Side-chain replacements in a nanobody modelled against redox-active disulfide protein 2

The target was bacterial redox-active disulfide protein 2: MEKIQVYGTGCASCEKLFNLARQAVQELGVDIEVEKIEDLNAMALAGVMRTPGLAFDGRVVLQGKLPTLSTLKNWIQQEHRC

The starting binder was a nanobody, numbered here sequentially along its chain: QVQLVESGGGLVQAGGSLRLSCVVSGSISSDSVMGWYRQAPGKQRELVAAIASFGMAGYVDSVKGRFTISKDNAKKTVYLQMNSLKPEDTADYFCNLRRPGYSRYEVWGQGTQVTVSS

Computed backbone of the complex, before any changes:
Amino acid sequence: MEKIQVYGTGCASCEKLFNLARQAVQELGVDIEVEKIEDLNAMALAGVMRTPGLAFDGRVVLQGKLPTLSTLKNWIQQEHRC
Amino acid sequence: QVQLVESGGGLVQAGGSLRLSCVVSGSISSDSVMGWYRQAPGKQRELVAAIASFGMAGYVDSVKGRFTISKDNAKKTVYLQMNSLKPEDTADYFCNLRRPGYSRYEVWGQGTQVTVSS
Repeated sequence: MEKIQVYGTGCASCEKLFNLARQAVQELGVDIEVEKIEDLNAMALAGVMRTPGLAFDGRVVLQGKLPTLSTLKNWIQQEHRC
Repeated sequence: QVQLVESGGGLVQAGGSLRLSCVVSGSISSDSVMGWYRQAPGKQRELVAAIASFGMAGYVDSVKGRFTISKDNAKKTVYLQMNSLKPEDTADYFCNLRRPGYSRYEVWGQGTQVTVSS
């Protein structure tokens, strides 16, 4: 896994998810880029129906709610194991 | 169990139009996203358009203004209307259904070939 996408249009939960993703990547010490995406067409293509959206290399894994930091770190570790 | 069957492909001259259909058998959840992908010879499969259960659609730049994705919930069918076709649109076109979530639920159709002659 090389990239995490955070989909949102500037809502408080969207900013919180973005910060959680960056914190998780930093704490795990992995070389993963965290992108913030605010484009509605990009959300439709990814299948994000409710913000915030979280994707791993473009695959949406969660939307419309926030994970805990612990859950997010576990998911990133499982995807990064190569 | 969900199955997807595409139809509507064929040979068409550049500038022409085709409409692809994807019939869904089985249950479709309200959180499902359907889309069309294409794969040209020697290339990786790429997303073309996607549509959410409530009808919001998205398109890649190369097809915007030419292709329209739509659905008919009563018929459990997703369409791709392809207008102003170009030779570079030549590919196998695949219908896809996915559900967002960590569990990676995804279903593909068998594909339908579109060939655009110059």

All structures and effects on binding were predicted by computation, and none was measured.

The first variant carried R104Y in CDR3. The binder's R104 formed a salt bridge with target E79 and lay against target R59, despite their like charges. The replacement was predicted to be tolerated, and the starting design remained the reference. Tyrosine kept the contact with R59 but lost the salt bridge. In this version of the loop, relief from repulsion may have offset the lost attraction.

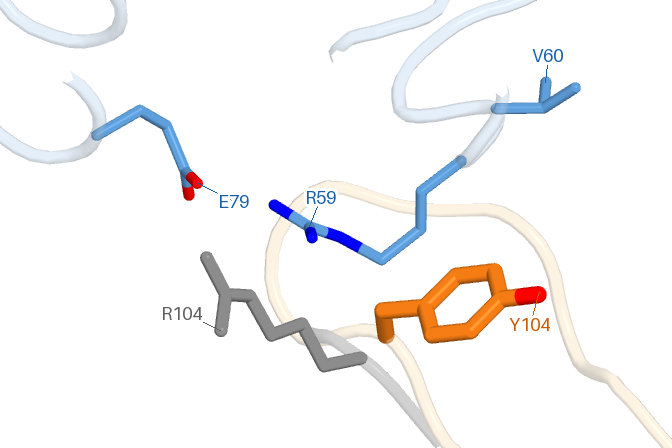
R104Y beside target R59, V60 and E79, with the old side chain gray, the new one orange and target residues blue. These views use one predicted model apiece and draw its polar contacts as dashes; the discussion ignores those that don't recur across predictions.

M56G removed a CDR2 side chain that rested on A44, in a target helix. Predicted binding was essentially unchanged, and the replacement was not kept. Glycine hardly reached A44, while binder Y102 gained a backbone hydrogen bond to target R59. The methionine contact therefore seemed dispensable here.

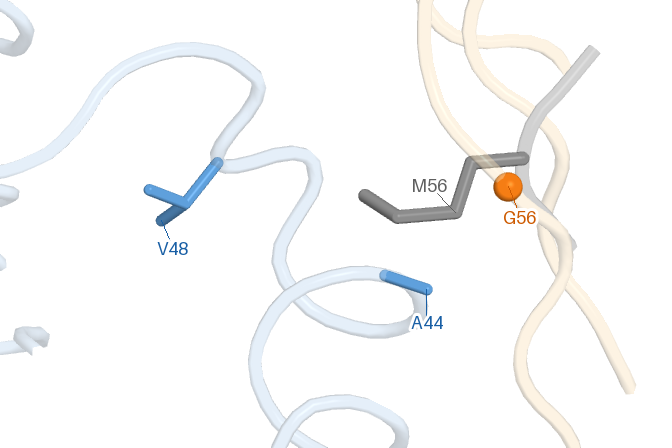
M56G with target A44 and V48.

G58S added a small polar side chain in CDR2, where glycine only grazed target N41, A44 and L45. This variant was a much poorer predicted binder and could not be placed reliably on the target. There may have been no room for a side chain so near the helix, or the backbone may have needed a conformation that favors glycine.

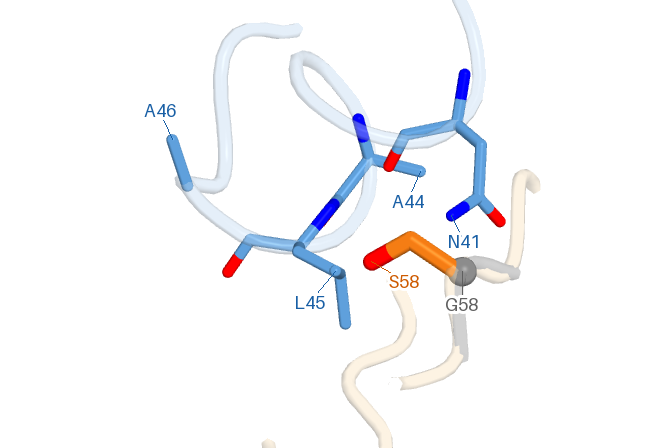
G58S laid onto the reference pose, with target N41, A44, L45 and A46.

Y59D and P100G were introduced together. Binder Y59, in CDR2, made a backbone hydrogen bond to target N41, and P100, in CDR3, lay against V60 of a target strand. The pair was predicted to weaken binding, and the model settled on no dependable arrangement. Removing an aromatic ring or loosening CDR3 could each have contributed.

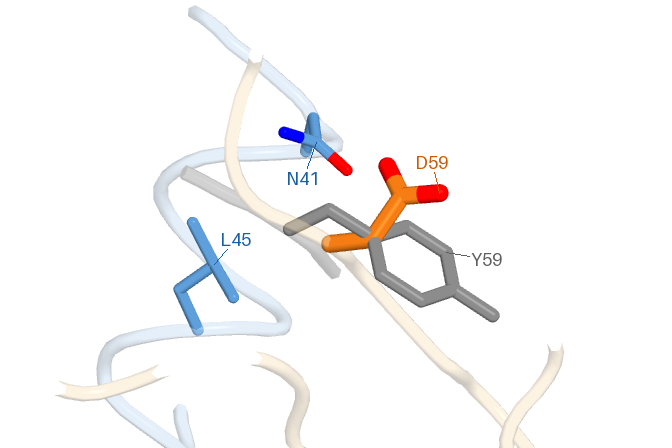
Y59D with target N41 and L45.

Another variant combined F54L and G58N in CDR2. F54 only brushed target M49, and G58 lay at the edge of contact with target N41, A44 and L45. The predicted loss was large, and the binding pose became uncertain. A side chain at position 58 had already been costly alone, which made asparagine the likelier cause, although F54L could not be excluded.

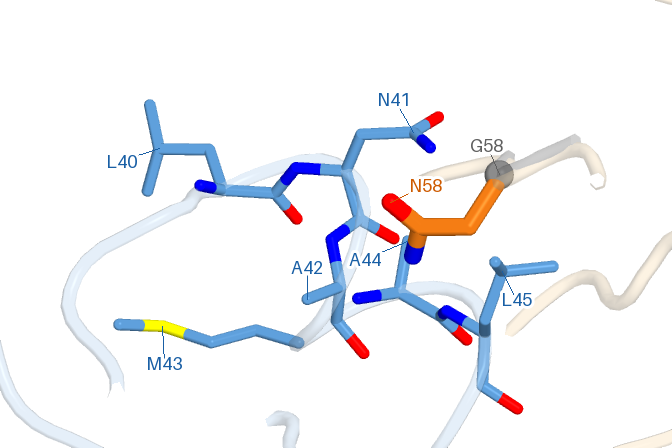
G58N laid onto the reference pose, with target L40 through L45.

Y102W enlarged a CDR3 ring that packed against target F56 and W75. The tyrosine also hydrogen-bonded to target Q78 and paired backbone to backbone with target V61. The modelled interface neither improved nor deteriorated, so tyrosine stayed. Tryptophan contacted F56, V61, W75 and E79 but made neither hydrogen bond, suggesting that a broader aromatic face could compensate for them.

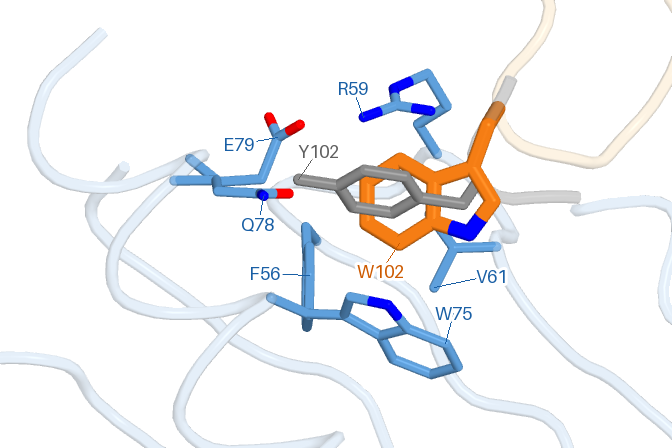
Y102W among target F56, R59, V61, W75, Q78 and E79.

In CDR1, V33M lengthened a side chain that sat on the target's loop residue G47. It was predicted to be damaging, and no trustworthy pose emerged. Since glycine lets a partner come close to the backbone, compact valine may have filled a gap too narrow for methionine.

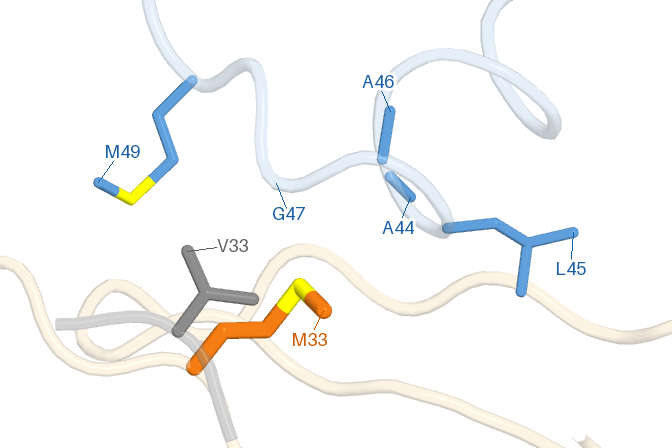
V33M near target A44, L45, A46, G47 and M49.

P100I replaced the CDR3 proline that touched target V60. This variant was a far better predicted binder and became the reference. Isoleucine reached target G47 and Q63 as well as V60. Binder G101 and Y102 each gained a backbone hydrogen bond to target R59, and Y102 also bonded to target E79. A hydrophobic side chain branched at the beta carbon favors an extended backbone, so isoleucine probably both filled the site and helped align the loop with the target strand.

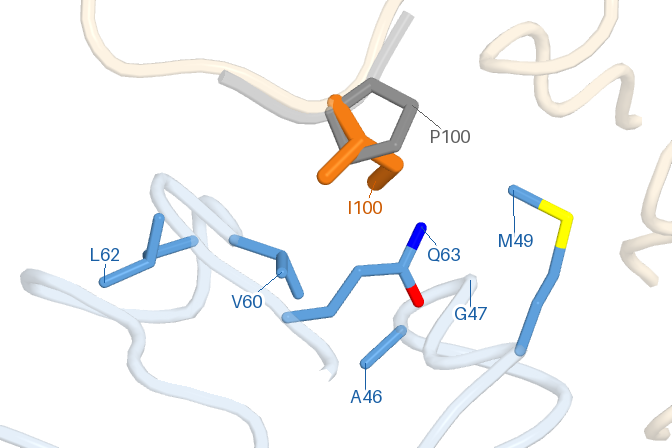
P100I with target A46, G47, M49, V60, L62 and Q63.

R104Y was then tested with I100 present, the arginine still lying against target R59 and forming its salt bridge with E79. This time it was predicted to weaken binding greatly. Tyrosine retained only the R59 contact. Elsewhere, I100 lost target Q63, G101 lost its bond to R59, and Y102 left target F56. The more closely engaged loop apparently depended on arginine, so a tolerance seen in one background did not transfer to another.

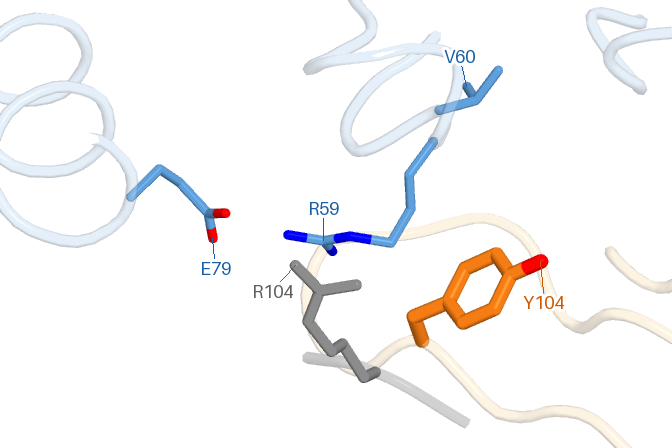
R104Y in the I100 background, with target R59, V60 and E79.

G101L was combined with R104P. The binder's G101 made backbone hydrogen bonds with target R59 and V60, while R104 touched R59 and paired with E79. The modelled interface deteriorated sharply. Leucine lay on target V61, L62 and Q63 without either glycine bond, and proline made no lasting contact. I100 also lost Q63, and Y102 lost F56 and its bond to R59. New packing apparently could not replace the polar network, though the two effects were not separable.

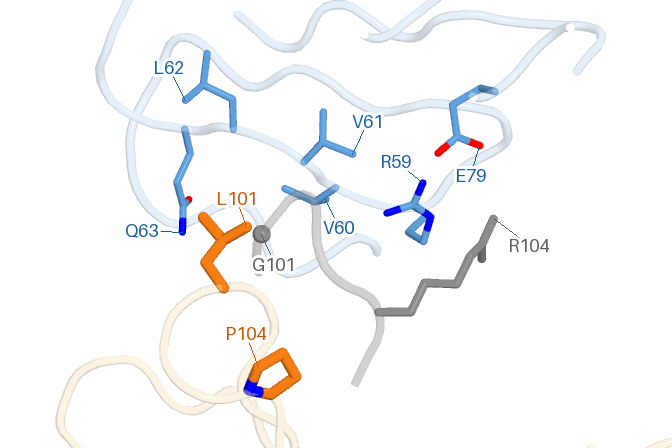
G101L and R104P with target R59 through Q63 and E79.

A50M and S53Y enlarged two CDR2 residues, of which A50 rested on target L45 and S53 scarcely met target M49. The result was a predicted loss. Methionine still touched L45, and tyrosine came no further into contact with M49. The binder's own V60 now met L45, while I100 lost target G47. The added bulk may have shifted the nanobody, but neither replacement was tested alone.

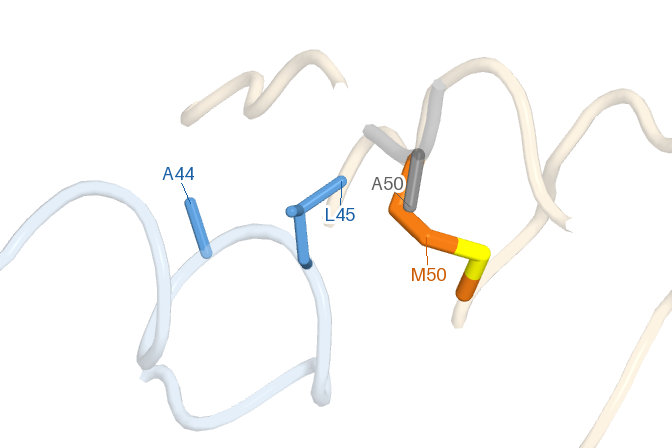
A50M with target A44 and L45.

G101E placed an acidic side chain on the residue whose backbone bonded to target R59 and V60. Binding was predicted to weaken. Glutamate lost both bonds and only skimmed R59, V60 and V61, forming no salt bridge. I100 exchanged target G47 for L62, and Y102 gained a hydrogen bond to the backbone of target W75. Glycine probably allowed a close approach to the strand that a side chain disrupted.

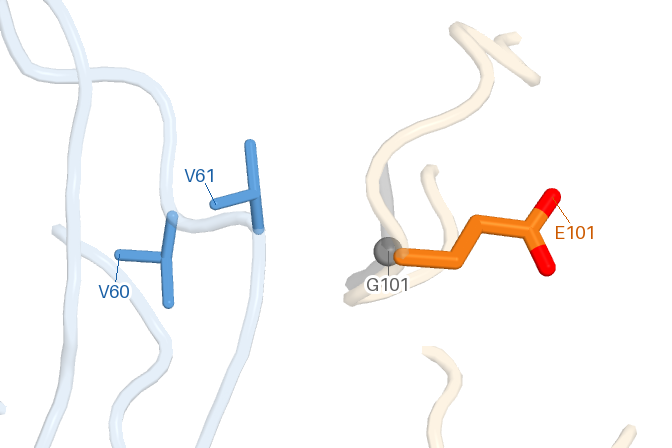
G101E with target V60 and V61.

Y59D was next made alone, at the binder residue with a backbone hydrogen bond to target N41. It gave a poorer predicted binder. The bond survived, and binder V60 gained a contact with target L45, so the contacts did not explain the loss.

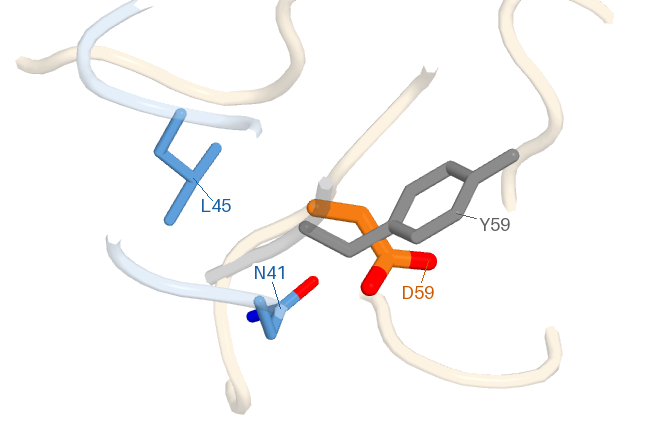
Y59D in the I100 background, with target N41 and L45.

I100P and R104P put two prolines into CDR3, replacing the isoleucine on target G47, V60 and Q63 and the arginine on target R59 and E79. Together they were predicted to be severely damaging. P100 barely reached V60, and P104 had no persistent partner. G101 lost both backbone bonds and Y102 lost target F56, although binder Y105 now touched R59. Undoing the earlier gain probably accounted for part of the loss, and a second proline may have restricted the loop further.

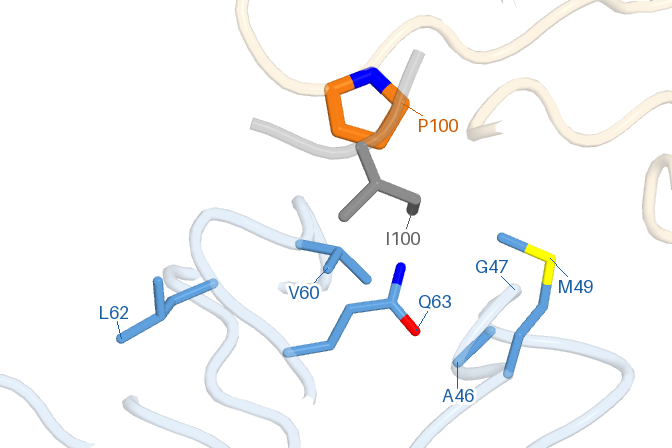
I100P with target A46, G47, M49, V60, L62 and Q63.

R98W and Y102V were also paired in CDR3. R98 hydrogen-bonded to the backbone of target L45 and A46. Y102 packed against target F56, V61, W75, Q78 and E79, with hydrogen bonds to R59, V61, Q78 and E79. A large predicted loss followed. Tryptophan made only marginal contact with L45 and A46, valine kept just the R59 bond and packing on V61 and W75, and I100 lost target G47. Arginine suits the exposed carbonyls at a helix end, and valine cannot cover what a ring does, so both replacements plausibly contributed.

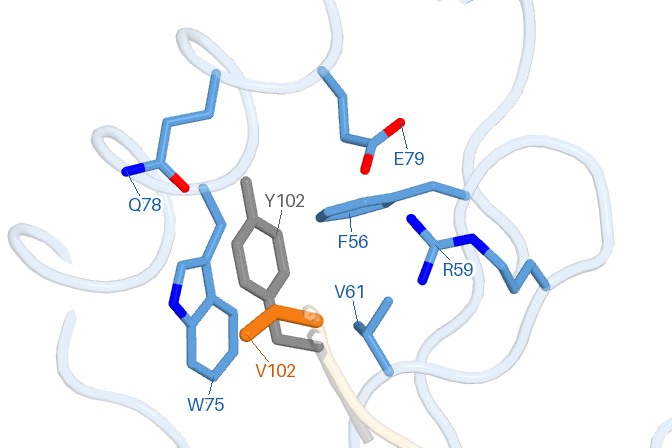
Y102V among target F56, R59, V61, W75, Q78 and E79.

Y59R and G101M altered two binder residues that made backbone hydrogen bonds, Y59 to target N41 and G101 to target R59 and V60. The variant was a far poorer predicted binder, with no well-defined position on the target. This agreed with the losses from single replacements at both sites, but did not reveal which mattered more.

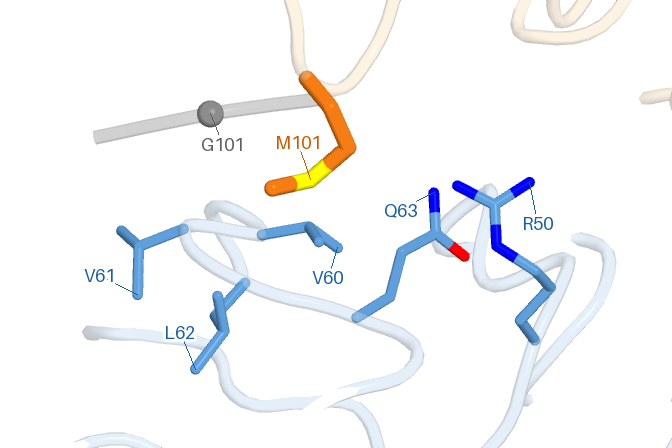
G101M with target R50, V60, V61, L62 and Q63.

A52G and F54N reduced two CDR2 side chains, both of which lay against target M49 in the reference. The pair was predicted to strengthen binding, and this variant became the new reference. Glycine almost lost touch with M49, asparagine stayed against it, and binder M56 gained a contact with target M43. Less bulk may have let CDR2 settle against the helix, although the gain could not be assigned to either replacement.

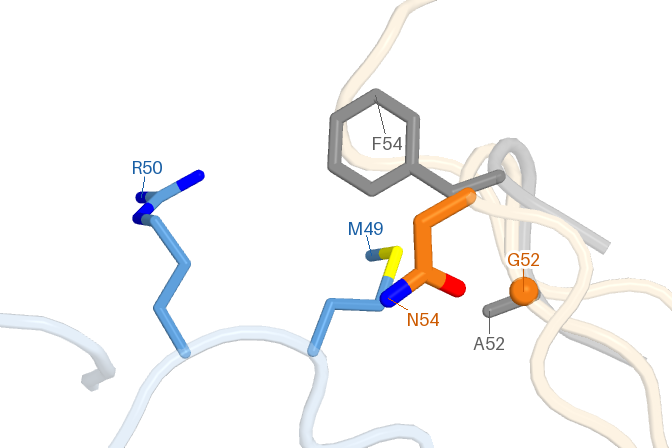
F54N and A52G with target M49 and R50.

I100L exchanged the isoleucine touching target G47, V60 and Q63 for its isomer. The modelled interface deteriorated. Leucine contacted only V60, as the original proline had. Because leucine is similar in size and hydrophobicity but branches one carbon farther out, the advantage of isoleucine probably lay in its shape.

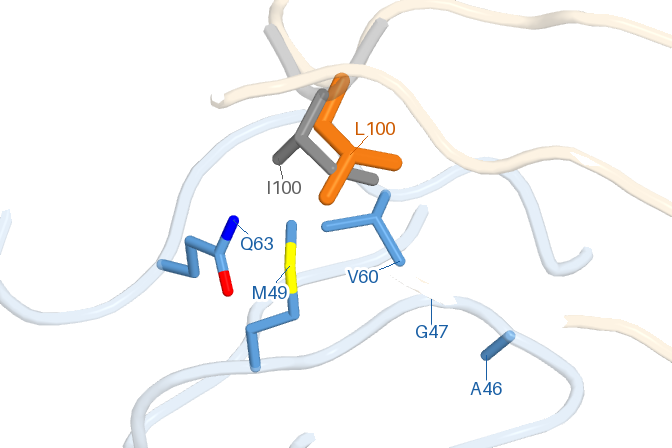
I100L with target A46, G47, M49, V60 and Q63.

R104P was made alone, removing the arginine that lay on target R59 and paired with target E79. It was predicted to be damaging. Proline hardly touched R59, the salt bridge disappeared, and Y102 lost its own hydrogen bond to E79. With I100 present, the arginine seemed to help hold the loop against this acidic residue.

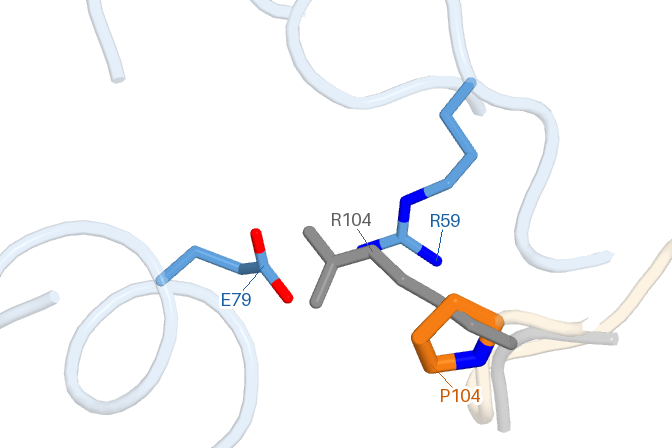
R104P with target R59 and E79.

The best design carried A52G, F54N and P100I. It had a confidently modelled interface and was a far better predicted binder than the starting nanobody: QVQLVESGGGLVQAGGSLRLSCVVSGSISSDSVMGWYRQAPGKQRELVAAIGSNGMAGYVDSVKGRFTISKDNAKKTVYLQMNSLKPEDTADYFCNLRRIGYSRYEVWGQGTQVTVSS

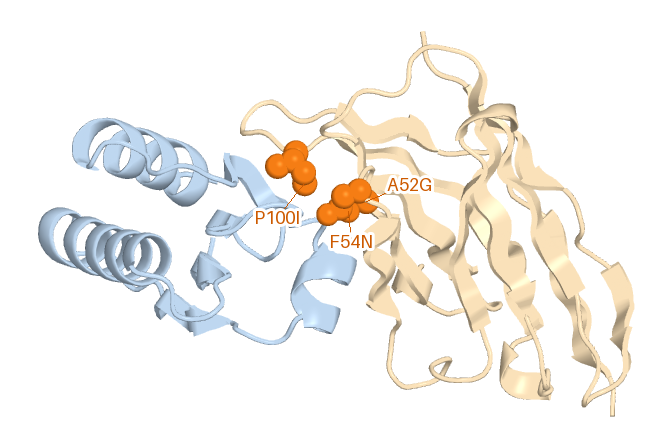
The final complex, with the target pale blue, the binder pale orange and side chains that differ from the start as orange spheres.

Overall, the predictions favored a CDR3 fitted closely to the target strand around R59, V60 and V61. They favored isoleucine at binder position 100 to span target G47, V60 and Q63, glycine at 101 for backbone pairing, and an aromatic ring at 102 against target F56 and W75. With isoleucine in place, arginine at 104 was preferred for its salt bridge to target E79. Binder R98 bonded to the backbone of target L45 and A46, though its contribution was never isolated.

Along the target's N41 to M49 stretch, the predictions favored mostly compact binder residues: valine at 33, alanine at 50, glycine at 58, and G52 together with N54. Framework L47 also rested on target L45, and tyrosine was preferred at binder position 59. The changes to avoid, by these predictions, were any side chain at 58 or 101, added bulk at 33 or jointly at 50 and 53, proline or leucine at 100, and loss of the arginine at 104 once the loop was closely engaged.